Side-chain changes in a nanobody against a BolA family protein

The starting design was a 124-residue nanobody, modelled against a BolA family transcriptional regulator from Cohaesibacter gelatinilyticus. Its CDR3 ran along a target strand, while CDR1, CDR2 and part of the framework rested on the neighboring helical surface. All structures and binding effects described here were computed, and none was measured.

Target sequence: MTVKHTIEKKLNHQLQPDFLEVIDESEKHHGHGGWREGGQTHFAVKIQAKAFTDLSRVQAHRLVHEIIAEELAGPVHALRLEIIKP

Starting design: QVQLQESGGGLVQTGGSLRLSCKASGRLDNVFMMAWSRQAPGKQREFVASIRADNGRTYYSGSVKGRFTVSRDNAKETVYLQMNDLKPEDSAVYYCAALVINYYGGTTIGTTYWGRGTQVTVSS

Co-folded model of the target and the binder:
Amino acid sequence: MTVKHTIEKKLNHQLQPDFLEVIDESEKHHGHGGWREGGQTHFAVKIQAKAFTDLSRVQAHRLVHEIIAEELAGPVHALRLEIIKP
Amino acid sequence: QVQLQESGGGLVQTGGSLRLSCKASGRLDNVFMMAWSRQAPGKQREFVASIRADNGRTYYSGSVKGRFTVSRDNAKETVYLQMNDLKPEDSAVYYCAALVINYYGGTTIGTTYWGRGTQVTVSS
Repeated sequence: MTVKHTIEKKLNHQLQPDFLEVIDESEKHHGHGGWREGGQTHFAVKIQAKAFTDLSRVQAHRLVHEIIAEELAGPVHALRLEIIKP
Repeated sequence: QVQLQESGGGLVQTGGSLRLSCKASGRLDNVFMMAWSRQAPGKQREFVASIRADNGRTYYSGSVKGRFTVSRDNAKETVYLQMNDLKPEDSAVYYCAALVINYYGGTTIGTTYWGRGTQVTVSS
């Protein structure tokens, strides 16, 4: 099971987003701090969900980080996150 | 930059208890969450427990839930991991982590900083 797939599964399950894009950006960070052979250390996420409608920008970003906190405290070193409100 | 220093590891018998500490220093304003992870020889680093910096909400992996407690002393910039009912499979290097979230307009960059680790060995 890949880290990318785990992130997709958790976000889909918890937020039922209208749009979700998860990109492994580890190749862009080859040789930088946090990079490991095998990739899956740097991710970009773009997400739109009705769950964000009544949340502030900070609350929405924190919610996404909370849902995937295990991955952020494990294999993932960096997350670039964009949230789109409906 | 966040610097993290773990302490409190050691040798303990099955069924015993141990308390780990993690002292945080540096730029702590944007720390969202403090976490404990562990790595046994030949295995990948795995999540153990976390605590949110803003509201104190805690999370535990299934393997430690009910046995381990994470807590934070804001005055000392220190996070603790109380480990009870220890088992040989809990033996690992335990790492403290800080998840920092930086905001750039409509996007964020979340970055994880790690400590050097402290060894916990649980004998039969």

Numbering is sequential along each chain, and every change is to the binder. In CDR3, T108, G110 and T112 paired their backbones with target L81, L79 and H77. Binder F32 lay across target R62, H65 and E66, and CDR2 formed salt bridges with R62 and E66. The starting design served as the initial running best.

The variant with F to I at position 32 and T to Q at position 107 was predicted to be a weaker binder than the running best. In CDR1, isoleucine kept the ring's contacts with target R62 and H65 but missed E66. In CDR3, glutamine still packed against target E82 and also hydrogen-bonded to R80. Reduced coverage of the helix may have outweighed that gain, though the changes were not separated.

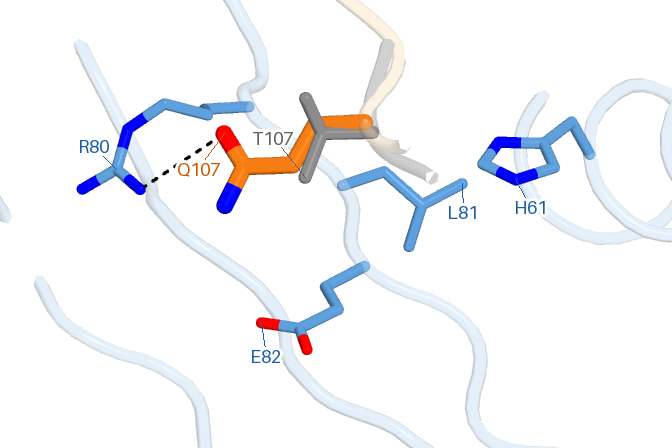
T to Q at position 107 near target H61, R80, L81 and E82, with the old side chain gray, the new one orange and target residues blue. In every panel, a dashed line is a polar contact in that particular model; the discussion ignores those that don't recur across predictions.

With T to V at position 112, the binder ranked far below the running best in predicted binding. This CDR3 threonine had hydrogen-bonded to the backbone of target L72. Valine kept the backbone pairing with target H77 and packed against both residues, but could not make the side-chain bond. Since the two side chains are nearly the same shape, the hydroxyl was probably what mattered.

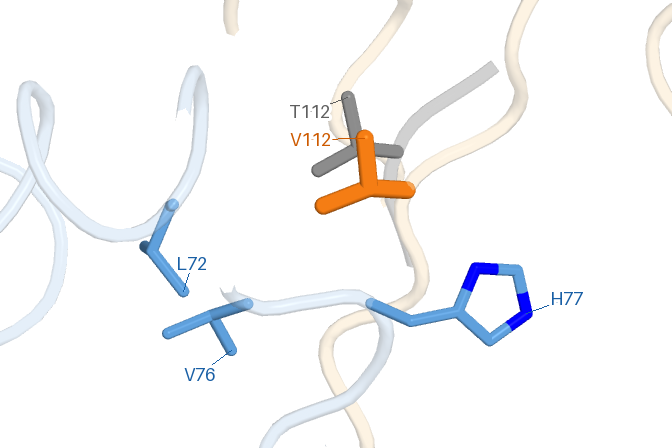
T to V at position 112, with target L72, V76 and H77.

Changing T to V at position 107 left predicted affinity about as it was. Threonine had only packed against target E82, and valine did likewise while also touching R80. Here the hydroxyl had no evident partner and appeared dispensable.

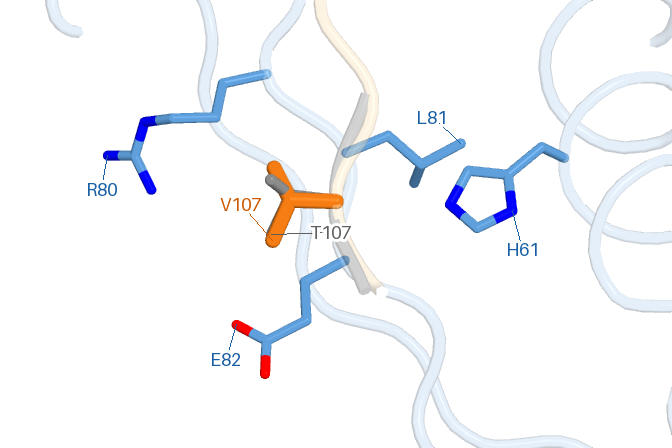
T to V at position 107, with target H61, R80, L81 and E82.

For this binder, R to W at position 57 was predicted to hinder binding. The CDR2 arginine had formed a salt bridge with target E66, whereas the uncharged tryptophan found no stable contact. Losing the charge pair was the likely cost.

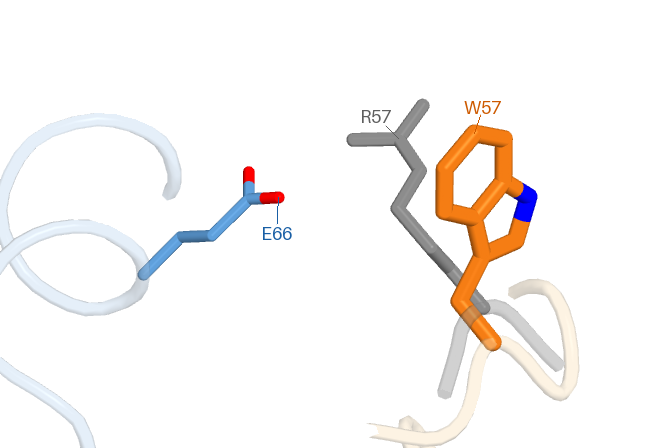
R to W at binder position 57, with target E66.

If tested, F to S at position 32 with G to K at position 110 would be expected to fall far behind the running best. The variant could not be placed reliably on the target, so its contacts were unknown. Serine removed the ring that had covered the helix, and lysine put a long, charged chain where glycine had paired with target L79. Either could have been responsible.

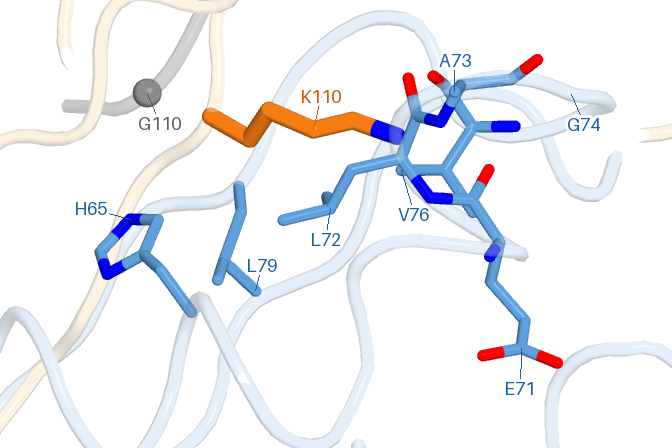
G to K at position 110, overlaid on the earlier design's pose, with target H65, L72, V76 and L79.

The variant with R to L at position 52 and Y to R at position 103 was a far weaker binder in the prediction. Leucine in CDR2 escaped the nearby positive charge of target R62, but reduced a salt bridge with E66 to simple packing. In CDR3, arginine gave up the tyrosine's packing on target V58 and H61 and lay against target R57, a like charge. Binder T112 also lost its bond to target L72. Both changes plausibly worsened the charge match.

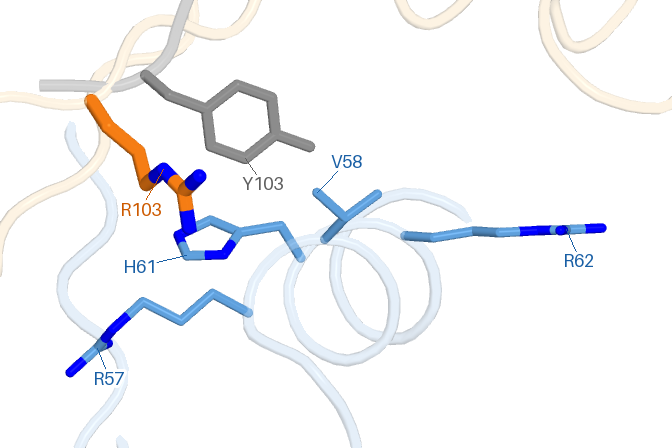
Y to R at position 103, with target R57, V58, H61 and R62.

With G to S at position 106 and T to I at position 111, the binder ranked above the running best in predicted binding. Both CDR3 positions had only grazed the target. The backbone of S106 now hydrogen-bonded to target H61 and paired with I83, while binder I111 packed against target A78. Longer strand pairing and added nonpolar contact could each have helped, and both changes were carried forward.

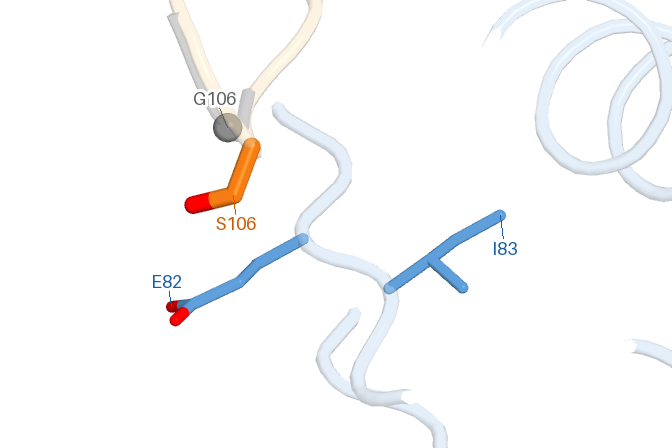
G to S at position 106, with target E82 and I83.

Changing S to R at position 106 and G to V at position 110 weakened predicted affinity. Arginine gained a salt bridge with target E82, but sat against the positive target R57 and lost the pairing with I83. Valine kept the pairing with target L79 and packed against H65 and L72. Elsewhere, binder T108 gained a bond to target H65, and binder D54 stopped packing on target R62. The new contacts apparently did not repay the shorter pairing and charge repulsion.

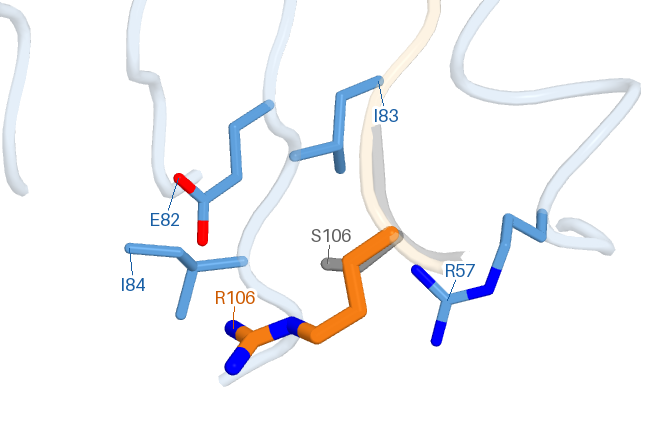
S to R at position 106, with target R57, E82, I83 and I84.

For this binder, I to E at position 101 with G to K at position 110 was predicted to hinder binding severely. In CDR3, glutamate replaced packing on target H65 with a hydrogen bond to it and a salt bridge to R62. Lysine packed against target H65 and L72, and binder M33 lost touch with target A69. These contacts did not explain so large a drop, although partly burying charged groups may have been costly.

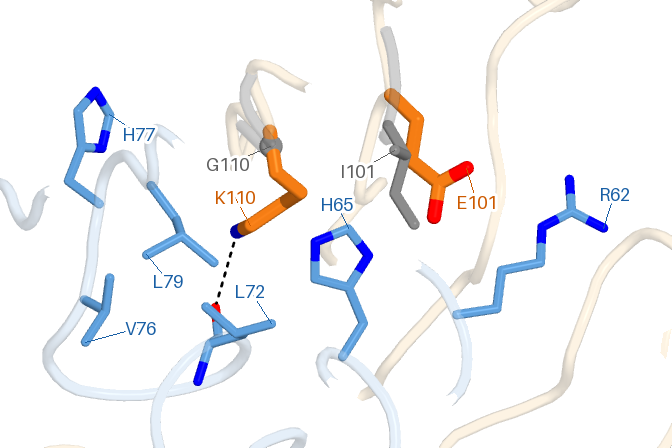
G to K at position 110 and I to E at position 101, with target R62, H65, L72 and L79.

If tested, F to Y at position 32 with I to N at position 109 would be expected to trail the running best by a wide margin. Tyrosine hydrogen-bonded to target H65 but no longer covered R62 or E66, and asparagine in CDR3 lost the isoleucine's packing on target R80. Binder T107 gained packing on target E82, but binder D54, R57 and S106 each lost a contact. The added hydroxyl may have shifted the ring and unsettled its neighbors.

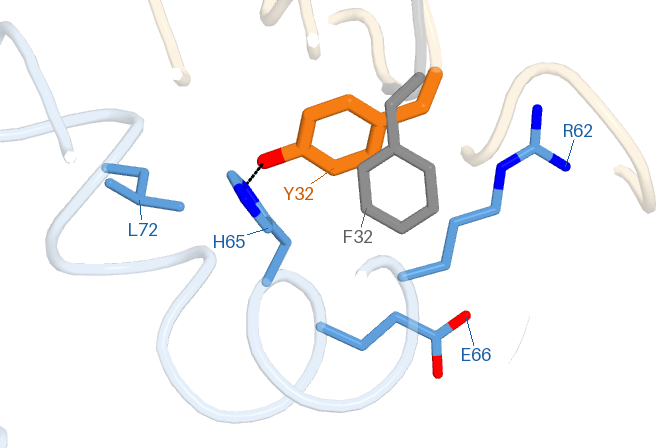
F to Y at position 32, with target R62, H65, E66 and L72.

The variant with G to S at position 110 was predicted to be a stronger binder than the running best. Serine preserved the backbone pairing with target L79 and added a hydrogen bond to H65, although binder I109 stopped packing on target R80. A small hydroxyl side chain seemed able to reach the helix without disturbing the pairing. The change was kept.

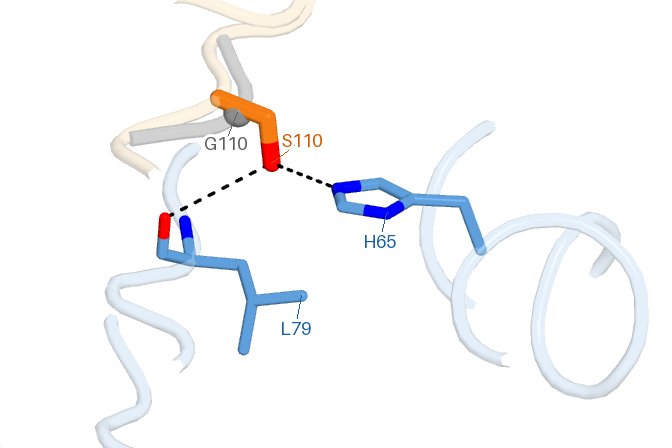
G to S at position 110, with target H65 and L79.

With T to S at position 108 and I to E at position 109, the binder ranked above the running best in predicted binding. Serine retained the threonine's contacts with target H61 and L81, and glutamate, like isoleucine, only brushed L79 and R80. The differences lay nearby: binder Y103 gained a hydrogen bond to target R62, binder T107 packed on target E82, and the backbone of binder G105 switched from target R57 to H61. The loop may have settled better, or glutamate may have complemented the charge of target R80 without a direct salt bridge. Both changes were carried forward.

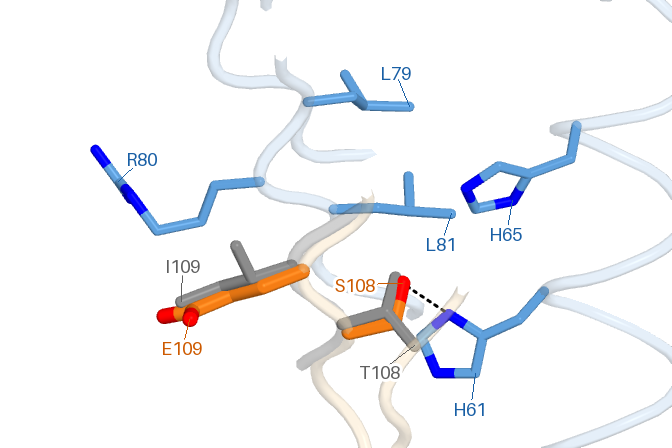
T to S at position 108 and I to E at position 109, with target H61, H65, L79, R80 and L81.

Changing S to A at position 110 sharply weakened predicted affinity. In the running best, this serine hydrogen-bonded to both target H65 and the L79 backbone. Alanine kept only the backbone pairing, and binder G105 lost its bond to target H61. Because only a hydroxyl was removed, small size alone appeared insufficient here.

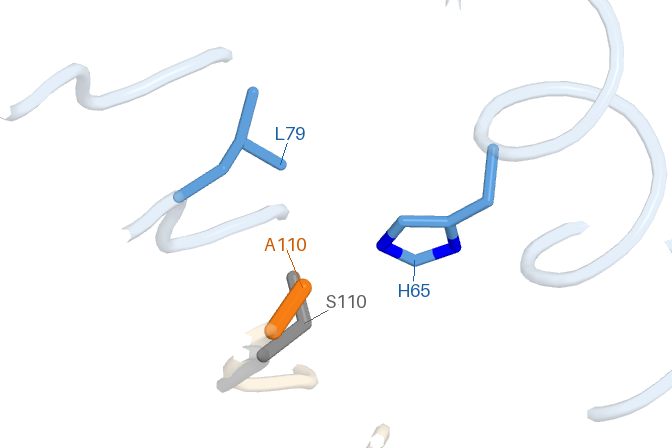
S to A at position 110, with target H65 and L79.

For this binder, Y to F at position 103 with T to V at position 112 was predicted to hinder binding greatly. Phenylalanine still packed on target V58 and H61 but could not hydrogen-bond to R62. Valine again lost the bond to target L72, and binder G105 let go of target H61. The valine had been very costly alone, so the worth of the tyrosine hydroxyl remained uncertain.

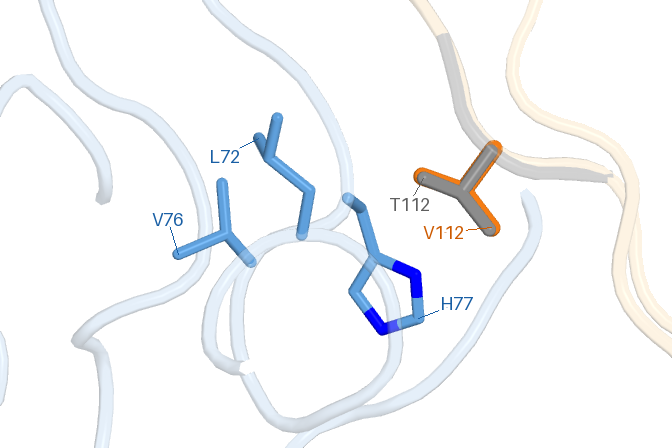
T to V at position 112, with target L72, V76 and H77.

If tested, S to K at position 108 with I to M at position 111 would be expected to come out far behind the running best. Lysine lost the serine's hold on target H61 and its pairing with L81, and binder G105, S106 and T107 lost contacts too. Methionine packed on target H77 and A78, which isoleucine by then scarcely reached, and binder L99, I101 and Y103 gained helix contacts. The long lysine probably pried part of CDR3 off the strand.

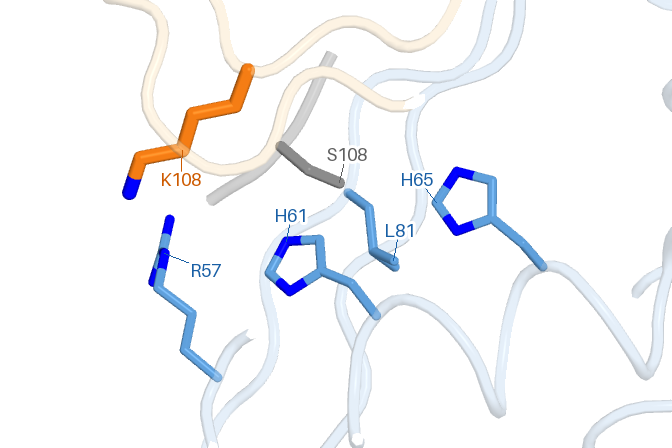
S to K at position 108, with target R57, H61, H65 and L81.

The variant with A to V at position 53 and S to T at position 106 was predicted to bind about as well as the running best. Neither residue at position 53, in CDR2, made lasting contact. Threonine kept the pairing with target I83 and showed a backbone bond to H61, consistent with a position that worked mainly through its backbone. Neither change was kept.

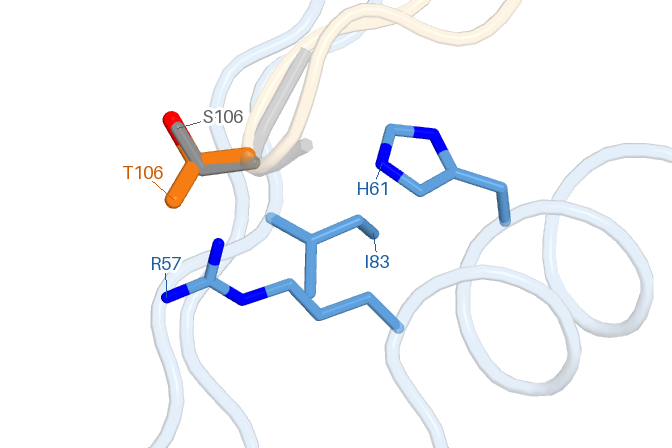
S to T at position 106, with target R57, H61 and I83.

With I to L at position 101, the binder ranked below the running best in predicted binding. Both side chains packed on target H65, but binder S110 lost its side-chain bond to the target L79 backbone. The different branching may have disturbed the fit around the histidine that both positions touched.

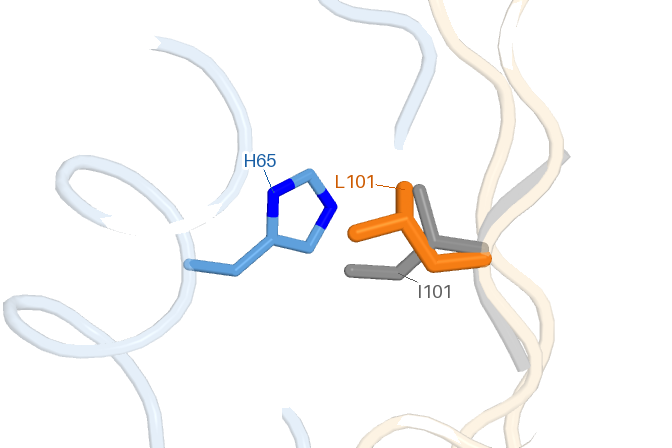
I to L at position 101, with target H65.

Changing Y to L at position 103 and S to H at position 110 greatly weakened predicted affinity. Leucine packed on target R57, V58 and H61 but lost the bond to R62. Histidine packed on target H65, L72 and L79 in place of the serine's side-chain hydrogen bonds. Binder L99 gained contact with target A73, while binder G105 lost its bond to target H61. Extra packing again seemed a poor substitute for well-placed hydroxyls.

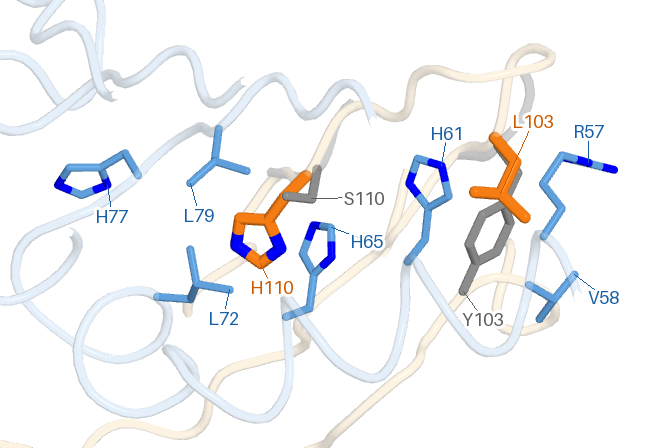
S to H at position 110 and Y to L at position 103, with target R57, V58, H61, H65, L72 and L79.

For this binder, R to K at position 52 with T to V at position 107 was predicted to be roughly neutral. Lysine preserved the salt bridge with target E66, though it lay near the positive R62 and binder R57 lost its own bridge. Valine packed on target E82 as threonine had. Keeping a positive charge at position 52 may have sufficed, and the running best stayed unchanged.

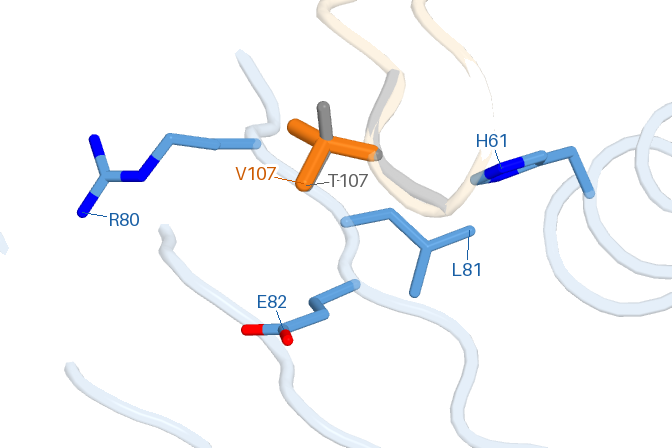
T to V at position 107, with target H61, R80, L81 and E82.

The best design overall carried S106, S108, E109, S110 and I111, all in CDR3. It was predicted to bind far better than the start, with a confidently modelled interface.

Final design: QVQLQESGGGLVQTGGSLRLSCKASGRLDNVFMMAWSRQAPGKQREFVASIRADNGRTYYSGSVKGRFTVSRDNAKETVYLQMNDLKPEDSAVYYCAALVINYYGSTSESITYWGRGTQVTVSS

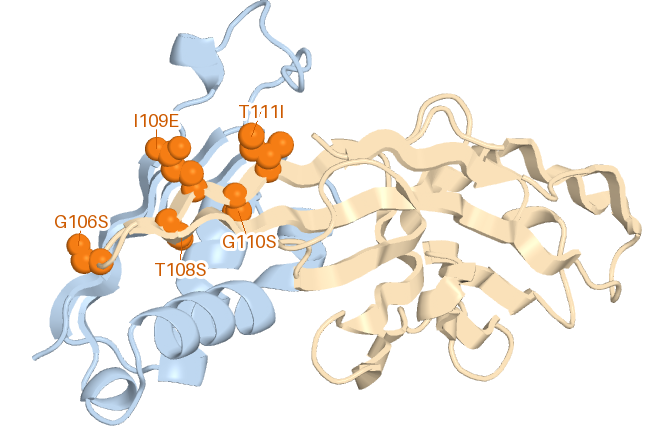
The whole final complex, with the target pale blue, the binder pale orange and side chains that differ from the start as orange spheres.

For this target, the predictions favored a CDR3 whose backbone paired with target H77, L79, L81 and I83, with small hydroxyl side chains at binder positions 112, 110, 108 and 106. The clearest cases were T112, bonding to the target L72 backbone, and S110, bonding to target H65 and L79. Binder position 107 accepted threonine or valine, while E109 and I111 arrived only in paired changes and had unproven individual value.

On the helical surface, the predictions favored binder F32 across target R62, H65 and E66, I101 against H65, and positive residues at binder positions 52 and 57 facing E66. Binder Y103 on target V58 and H61 was also worth keeping, though it was never changed alone. The features to avoid, judged partly from paired changes, were large side chains at binder positions 108 and 110, arginine beside target R57, and any trade of the hydroxyls at 110 and 112 for extra packing.